The target is NrdC, with this sequence: MSKSPGGTVIYTRTGCPYCTKIKEVYNMNGWTFTEYQLNVQYTRAQFKQEFGPNATFPQVVINGQKMGGCTETVKYLRESKLL

The starting nanobody, numbered sequentially along its chain, was: QVQLVEYGGGSVQAGGYLRLSCVASGSISSFNFMGWYRQAPGKERELVASILSDGGTYYADSVKGRFTISRDNAKNTVYLQMNSLKPEDTAVYYCAAHKGLALGKEYWGQGTQVTVSS

Modelled complex:
Amino acid sequence: MSKSPGGTVIYTRTGCPYCTKIKEVYNMNGWTFTEYQLNVQYTRAQFKQEFGPNATFPQVVINGQKMGGCTETVKYLRESKLL
Amino acid sequence: QVQLVEYGGGSVQAGGYLRLSCVASGSISSFNFMGWYRQAPGKERELVASILSDGGTYYADSVKGRFTISRDNAKNTVYLQMNSLKPEDTAVYYCAAHKGLALGKEYWGQGTQVTVSS
Repeated sequence: MSKSPGGTVIYTRTGCPYCTKIKEVYNMNGWTFTEYQLNVQYTRAQFKQEFGPNATFPQVVINGQKMGGCTETVKYLRESKLL
Repeated sequence: QVQLVEYGGGSVQAGGYLRLSCVASGSISSFNFMGWYRQAPGKERELVASILSDGGTYYADSVKGRFTISRDNAKNTVYLQMNSLKPEDTAVYYCAAHKGLALGKEYWGQGTQVTVSS
């Protein structure tokens, strides 16, 4: 099992393929994460206030640092040699 | 430094009802999320019901139509009304709350036992 990237929160919505993709990356590596889903743990207004009015899903936060979406997070994980 | 304390747990027969309360030691008006989780022995903790700052609610499929979440900001209290209880509702019930999102804080109660006998 490879070393975990640390405490991760993934902000998702239903019907979101990139949300599924990043969760699969974590699951395949045995890494845990907290999932917050739109209208379950947060509102769209809160999402836009936190990540910007044009932010898309998913949004990934690792150790309190915003990574961006799926593509940006995978790039970070590779550059950190965790993938 | 907000503390959450659950009340109202206990033992009931199937088909009965209970009302859980989660009392916060400080104002709950700034929480974007308050919810009830439960954990049965040997199972993962699951979200049962939540209420958001805009008043939106969520219920797990297993409790829809039987459980109702509500809150009273003046009393800093969140309630879970549990009707038509089943033995599979037996669990420790935890109150949880969040302030903020990416850099927010999570608050948890110590839990209250609910036991439903057939």

All structures and binding effects described here were computed, not measured at the bench.

Trial 1, S53->R/Y58->L in CDR2, scored far below the starting design. The binder's S53 had hydrogen-bonded to the target's Q46, and its Y58 had rested against the target's V40. The variant could not be placed reliably, so the damage could not be traced to either the long, charged arginine or the missing ring.

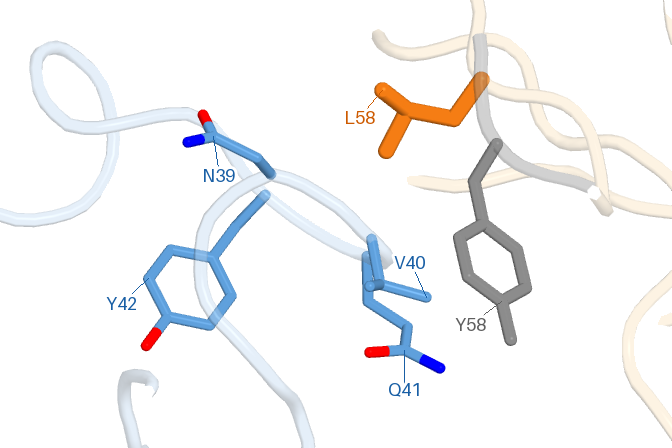
Y58->L near the target's N39, V40, Q41 and Y42, with the old side chain gray, the new one orange and target residues blue. Each close-up shows one of several predicted models, with close polar atoms joined by dashes; only those that persist from model to model count as bonds in the text.

Trial 2, H98->R in CDR3, was favored over the start by the calculation and became the current lead. Histidine and arginine both lay against the target's Y36 and hydrogen-bonded to it. Arginine's reach and flat, charged tip may suit a tyrosine ring better, though the contacts themselves did not show why.

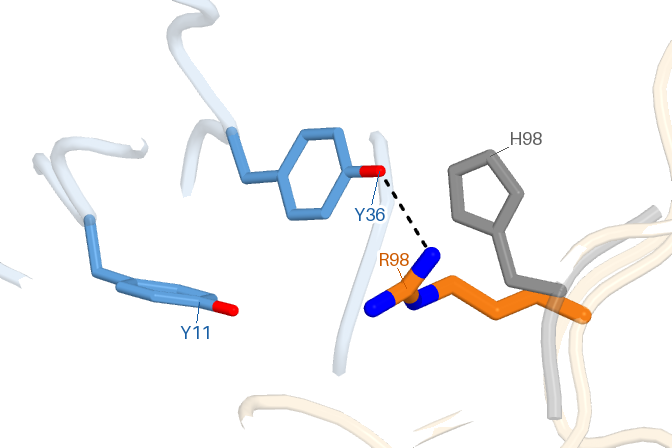
H98->R beside the target's Y11 and Y36.

Trial 3 combined F33->Y in CDR1 with L101->M in CDR3, scored above the current lead and replaced it. Y33 still touched the target's Q41. M101 kept leucine's backbone hydrogen bond to the target's Y11 and its place among Y11, Y42, Q46 and E50. The binder's A102 gained contact with the target's K66, while its L52 lost V40. Flexible methionine may fit this partly aromatic patch well, but neither substitution was tested alone.

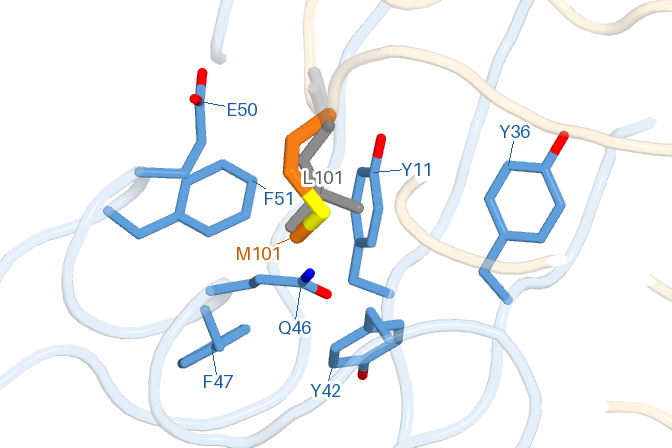
L101->M among the target's Y11, Y36, Y42, Q46, F47, E50 and F51.

In trial 4, Y33->D/S50->F was strongly disfavored, and no dependable binding arrangement emerged. The binder's Y33 had leaned on the target's Q41, and S50, in CDR2, had hydrogen-bonded to the backbone of the target's V40. Aspartate offers little packing surface, and phenylalanine is bulky and cannot donate that bond, so either could have been responsible.

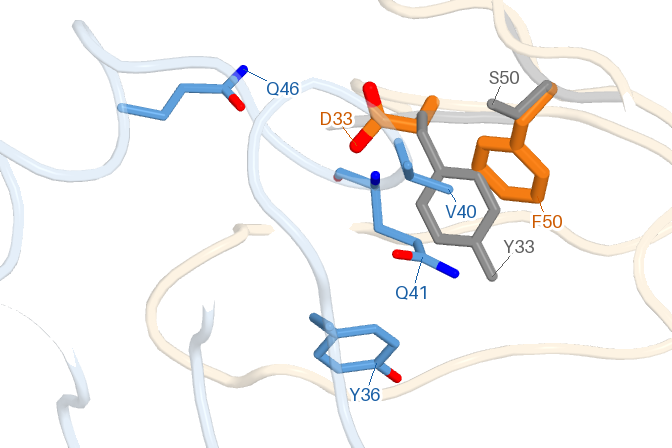
Y33->D/S50->F laid onto the earlier design's pose, with the target's Y36, V40, Q41 and Q46.

Trial 5, S53->G/L103->Y, was expected to be a weaker binder than the current lead. Glycine gave up the hydrogen bond to the target's Q46, and CDR3 position 103 moved from the target's G64 to V9 and T34. The binder's R98 traded its bond to Y36 for one to the Q41 backbone, and A102 left E50 and K66, suggesting a shifted loop.

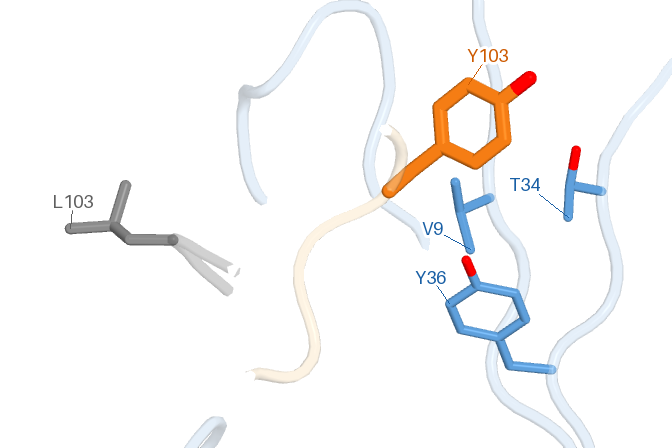
L103->Y with the target's V9, T34 and Y36, the old binder laid onto the new pose.

Trial 6, A102->D/L103->P in CDR3, scored about level with the current lead, which was kept. Alanine had touched the target's E50, V61 and K66, whereas aspartate only grazed Y36. Proline lay against V9, T34 and Y36 instead of G64. The binder's Y33 and L52 picked up V40, and R98 bonded to the Q41 backbone, perhaps offsetting these changes and the loss of the S53 bond to Q46.

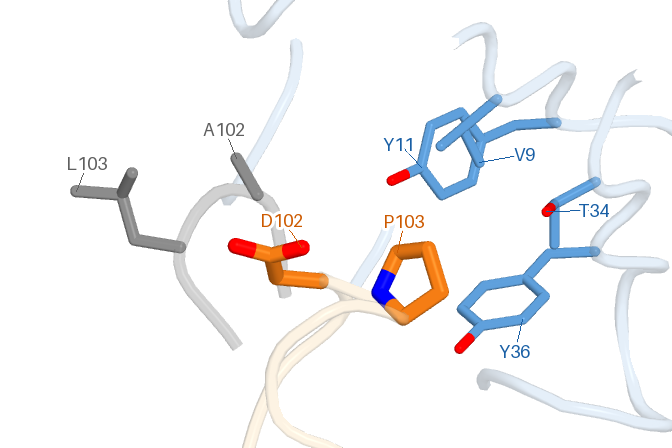
A102->D/L103->P with the target's V9, Y11, T34 and Y36, the old binder laid onto the new pose.

Trial 7, N32->H in CDR1 with Y58->R, scored far below the current lead. The new residues kept their predecessors' target partners, Q46 and V40 respectively, and only the contact between the binder's D54 and the target's T43 disappeared. A charge may sit poorly beside valine, but the contacts did not explain so large a drop.

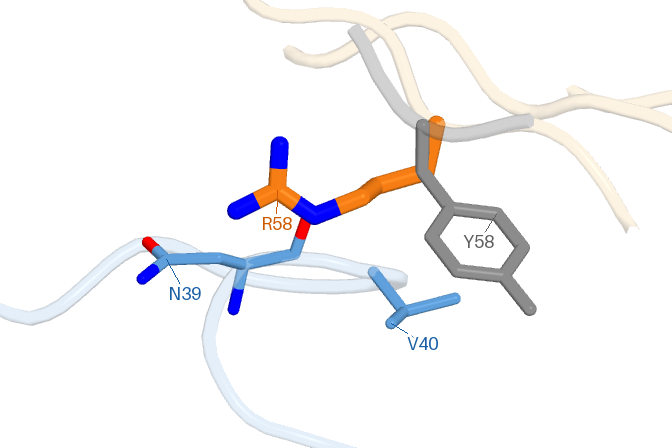
Y58->R beside the target's N39 and V40.

The calculation disfavored trial 8, M101->R. Arginine formed a salt bridge with the target's E50, but came close to the like-charged K66 and lost methionine's contacts with Y11, Y42 and Q46, including the backbone hydrogen bond. The binder's R98 switched its bond from Y36 to the Q41 backbone, and A102 and L103 changed partners too. A salt bridge apparently could not replace a well-seated nonpolar side chain.

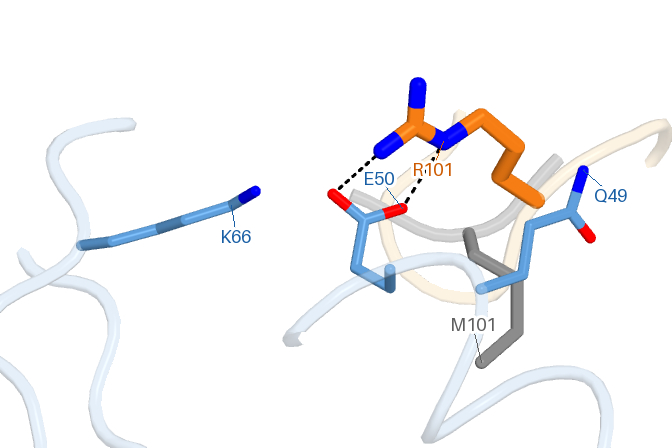
M101->R with the target's Q49, E50 and K66, the old binder laid onto the new pose.

Trial 9, Y33->D/L52->N, was expected to be a much weaker binder, and its placement was uncertain. In CDR2, L52 had covered the target's N39, Q41, Y42 and T43, while Y33 also touched Q41. Small polar replacements probably removed useful packing against this loop, though their separate effects were unknown.

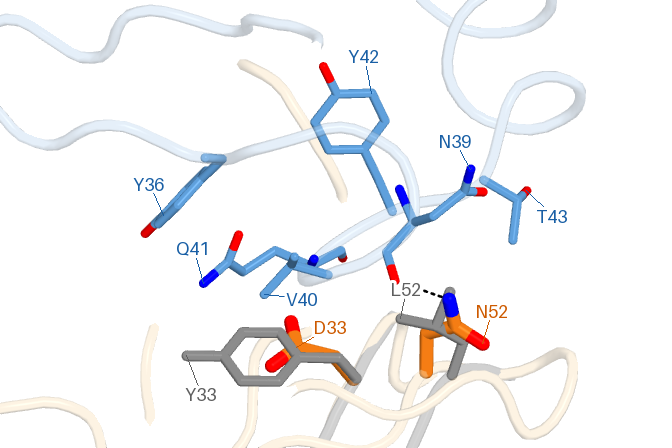
Y33->D/L52->N with the target's Y36, N39, V40, Q41, Y42 and T43.

With Y33->R/L103->P, trial 10 scored below the current lead. Arginine still touched the target's Q41, and proline left G64 for V9 and Y36. As in trial 5, the binder's R98 swapped its Y36 bond for the Q41 backbone, and A102 lost E50 and K66. Proline had been tolerated in trial 6, which cast some suspicion on the arginine.

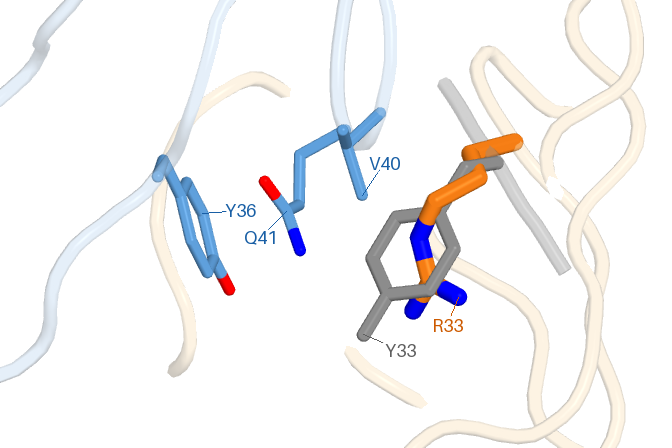
Y33->R near the target's Y36, V40 and Q41.

Trial 11, R98->G/A102->N, was disfavored. Neither new residue held on to the target, so arginine's hold on Y36 and alanine's contacts with E50, V61 and K66 vanished. The binder's D54 and L103 also lost T43 and G64. Since position 102 had accepted aspartate in trial 6, removing the arginine seemed the likelier cause.

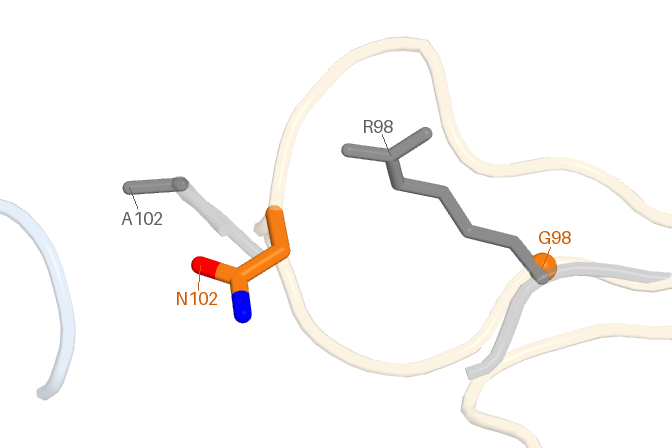
R98->G/A102->N, the old binder laid onto the new pose, with no target residue close enough to draw.

In trial 12, S50->T/L52->G scored far below the current lead and yielded no trustworthy pose. Threonine retains the hydroxyl that serine had offered to the target's V40 backbone. Glycine, however, removes the whole side chain that had covered the target's N39, Q41, Y42 and T43, making it the more plausible cause.

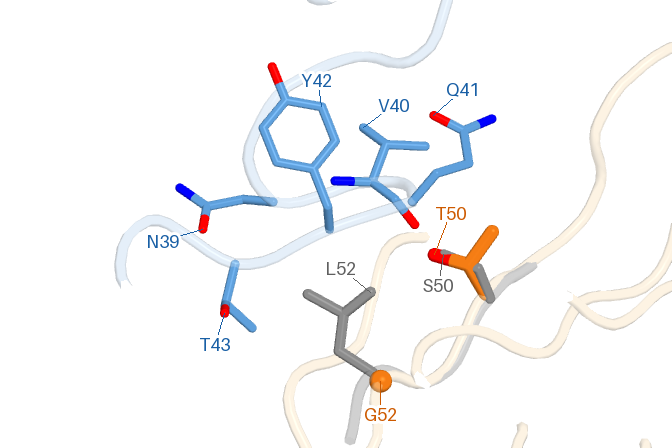
S50->T/L52->G laid onto the earlier design's pose, with the target's N39, V40, Q41, Y42 and T43.

The calculation found little difference for trial 13, Y33->F/Y58->H, and the current lead stayed. F33 touched the target's V40 as well as Q41, H58 remained against V40, and the binder's L52 regained V40. Both positions kept a ring, suggesting that a flat surface mattered more than either tyrosine's hydroxyl.

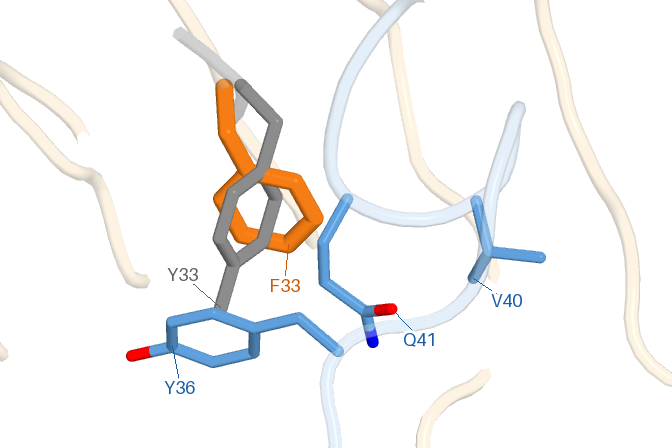
Y33->F near the target's Y36, V40 and Q41.

Trial 14, S50->T/K105->R, was expected to be a stronger binder and became the current lead. Threonine kept the hydrogen bond to the target's V40 backbone and added packing against that valine, plausibly through its extra methyl group. Neither lysine nor arginine at CDR3 position 105 made lasting target contact. The contacts thus pointed to T50, although an indirect contribution from R105 remained possible.

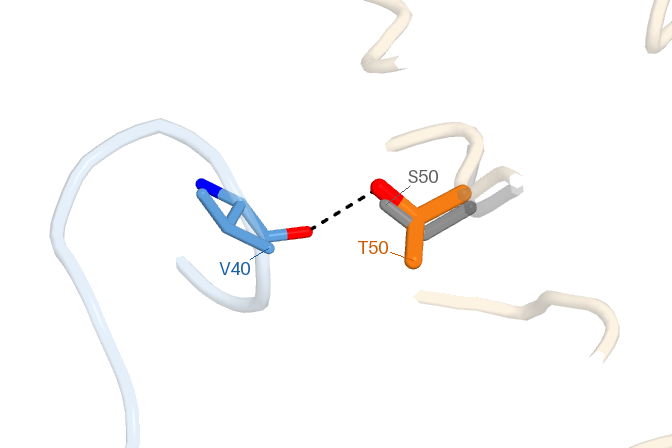
S50->T beside the target's V40.

Trial 15, N32->Y, scored below the current lead. Tyrosine touched the target's Q46 as asparagine had, but the binder's M101 lost that same glutamine, and R98 lost a hydrogen bond it had been making to the target's Y11. The larger ring may have crowded CDR3.

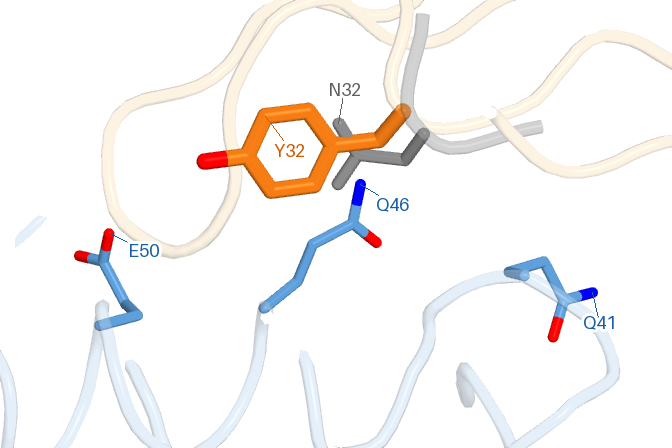
N32->Y near the target's Q41, Q46 and E50.

Trial 16, S53->T, scored about the same as the current lead and was not carried forward. Both side chains hydrogen-bonded to the target's Q46, and the added methyl found no new partner, consistent with the hydroxyl being the useful part.

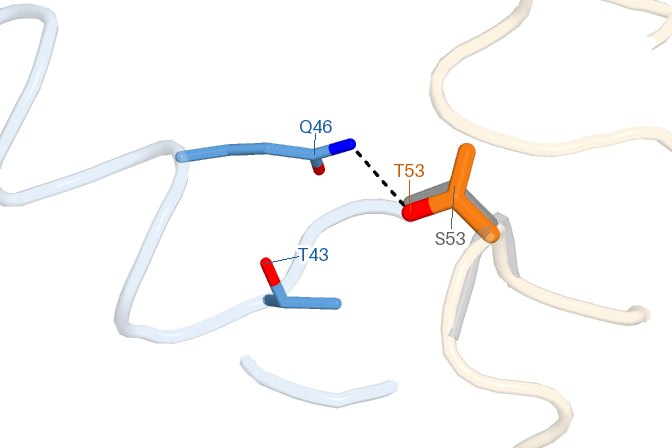
S53->T beside the target's T43 and Q46.

Trial 17, Y33->R alone, was strongly disfavored. Arginine kept touching the target's Q41 and added a hydrogen bond to its backbone, while the backbone of the binder's N32 bonded to Q46. However, the binder's framework Y37 lost its bond to Q41, R98 lost its bond to Y11, and A102 left K66. The new bonds apparently did not make up for losing the ring and disturbing these other contacts.

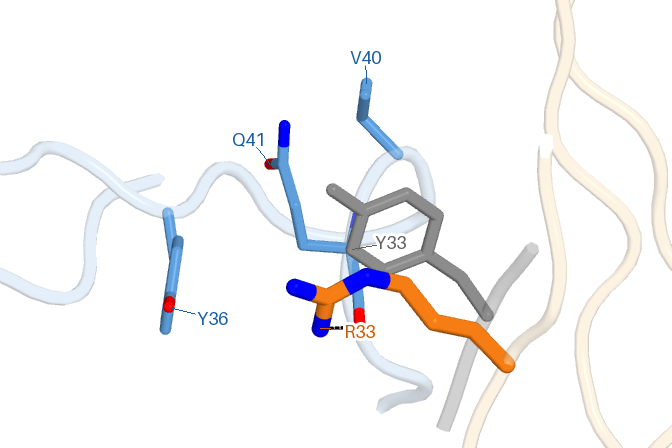
Y33->R with the target's Y36, V40 and Q41.

The best design overall came from trial 14 and carried F33->Y/S50->T/H98->R/L101->M/K105->R. It scored far above the start, with a moderately confident predicted interface.

Its sequence was: QVQLVEYGGGSVQAGGYLRLSCVASGSISSFNYMGWYRQAPGKERELVATILSDGGTYYADSVKGRFTISRDNAKNTVYLQMNSLKPEDTAVYYCAARKGMALGREYWGQGTQVTVSS

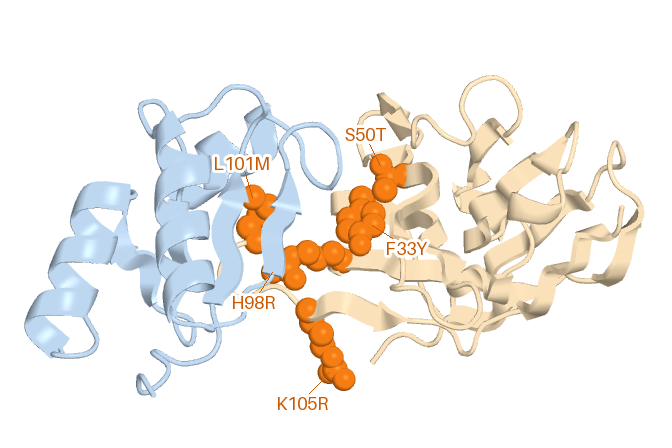
The whole final complex, with the target pale blue, the binder pale orange and side chains that differ from the start as orange spheres.

Against the target's N39 to T43 loop, the predictions favored an aromatic residue at binder position 33, threonine at 50, leucine at 52 and a ring at 58, with framework Y37 bonding to Q41. Near the target's Q46, they favored keeping asparagine at 32 and a small hydroxyl side chain at 53. In CDR3, they favored R98 bonding to the target's Y11 and Y36, with the binder's E106 also holding Y36, and an uncharged residue such as methionine at 101, lying among Y11, Y42, Q46 and E50. Positions 102 and 103 seemed more adaptable, though most variants there scored lower.

The clearest things to avoid were arginine at 33 or 101 and tyrosine at 32, each disfavored on its own. Paired substitutions also argued, less directly, against aspartate at 33, bulk at 50, a shrunken or polar 52, arginine or glycine at 53, loss of the ring at 58 and glycine at 98.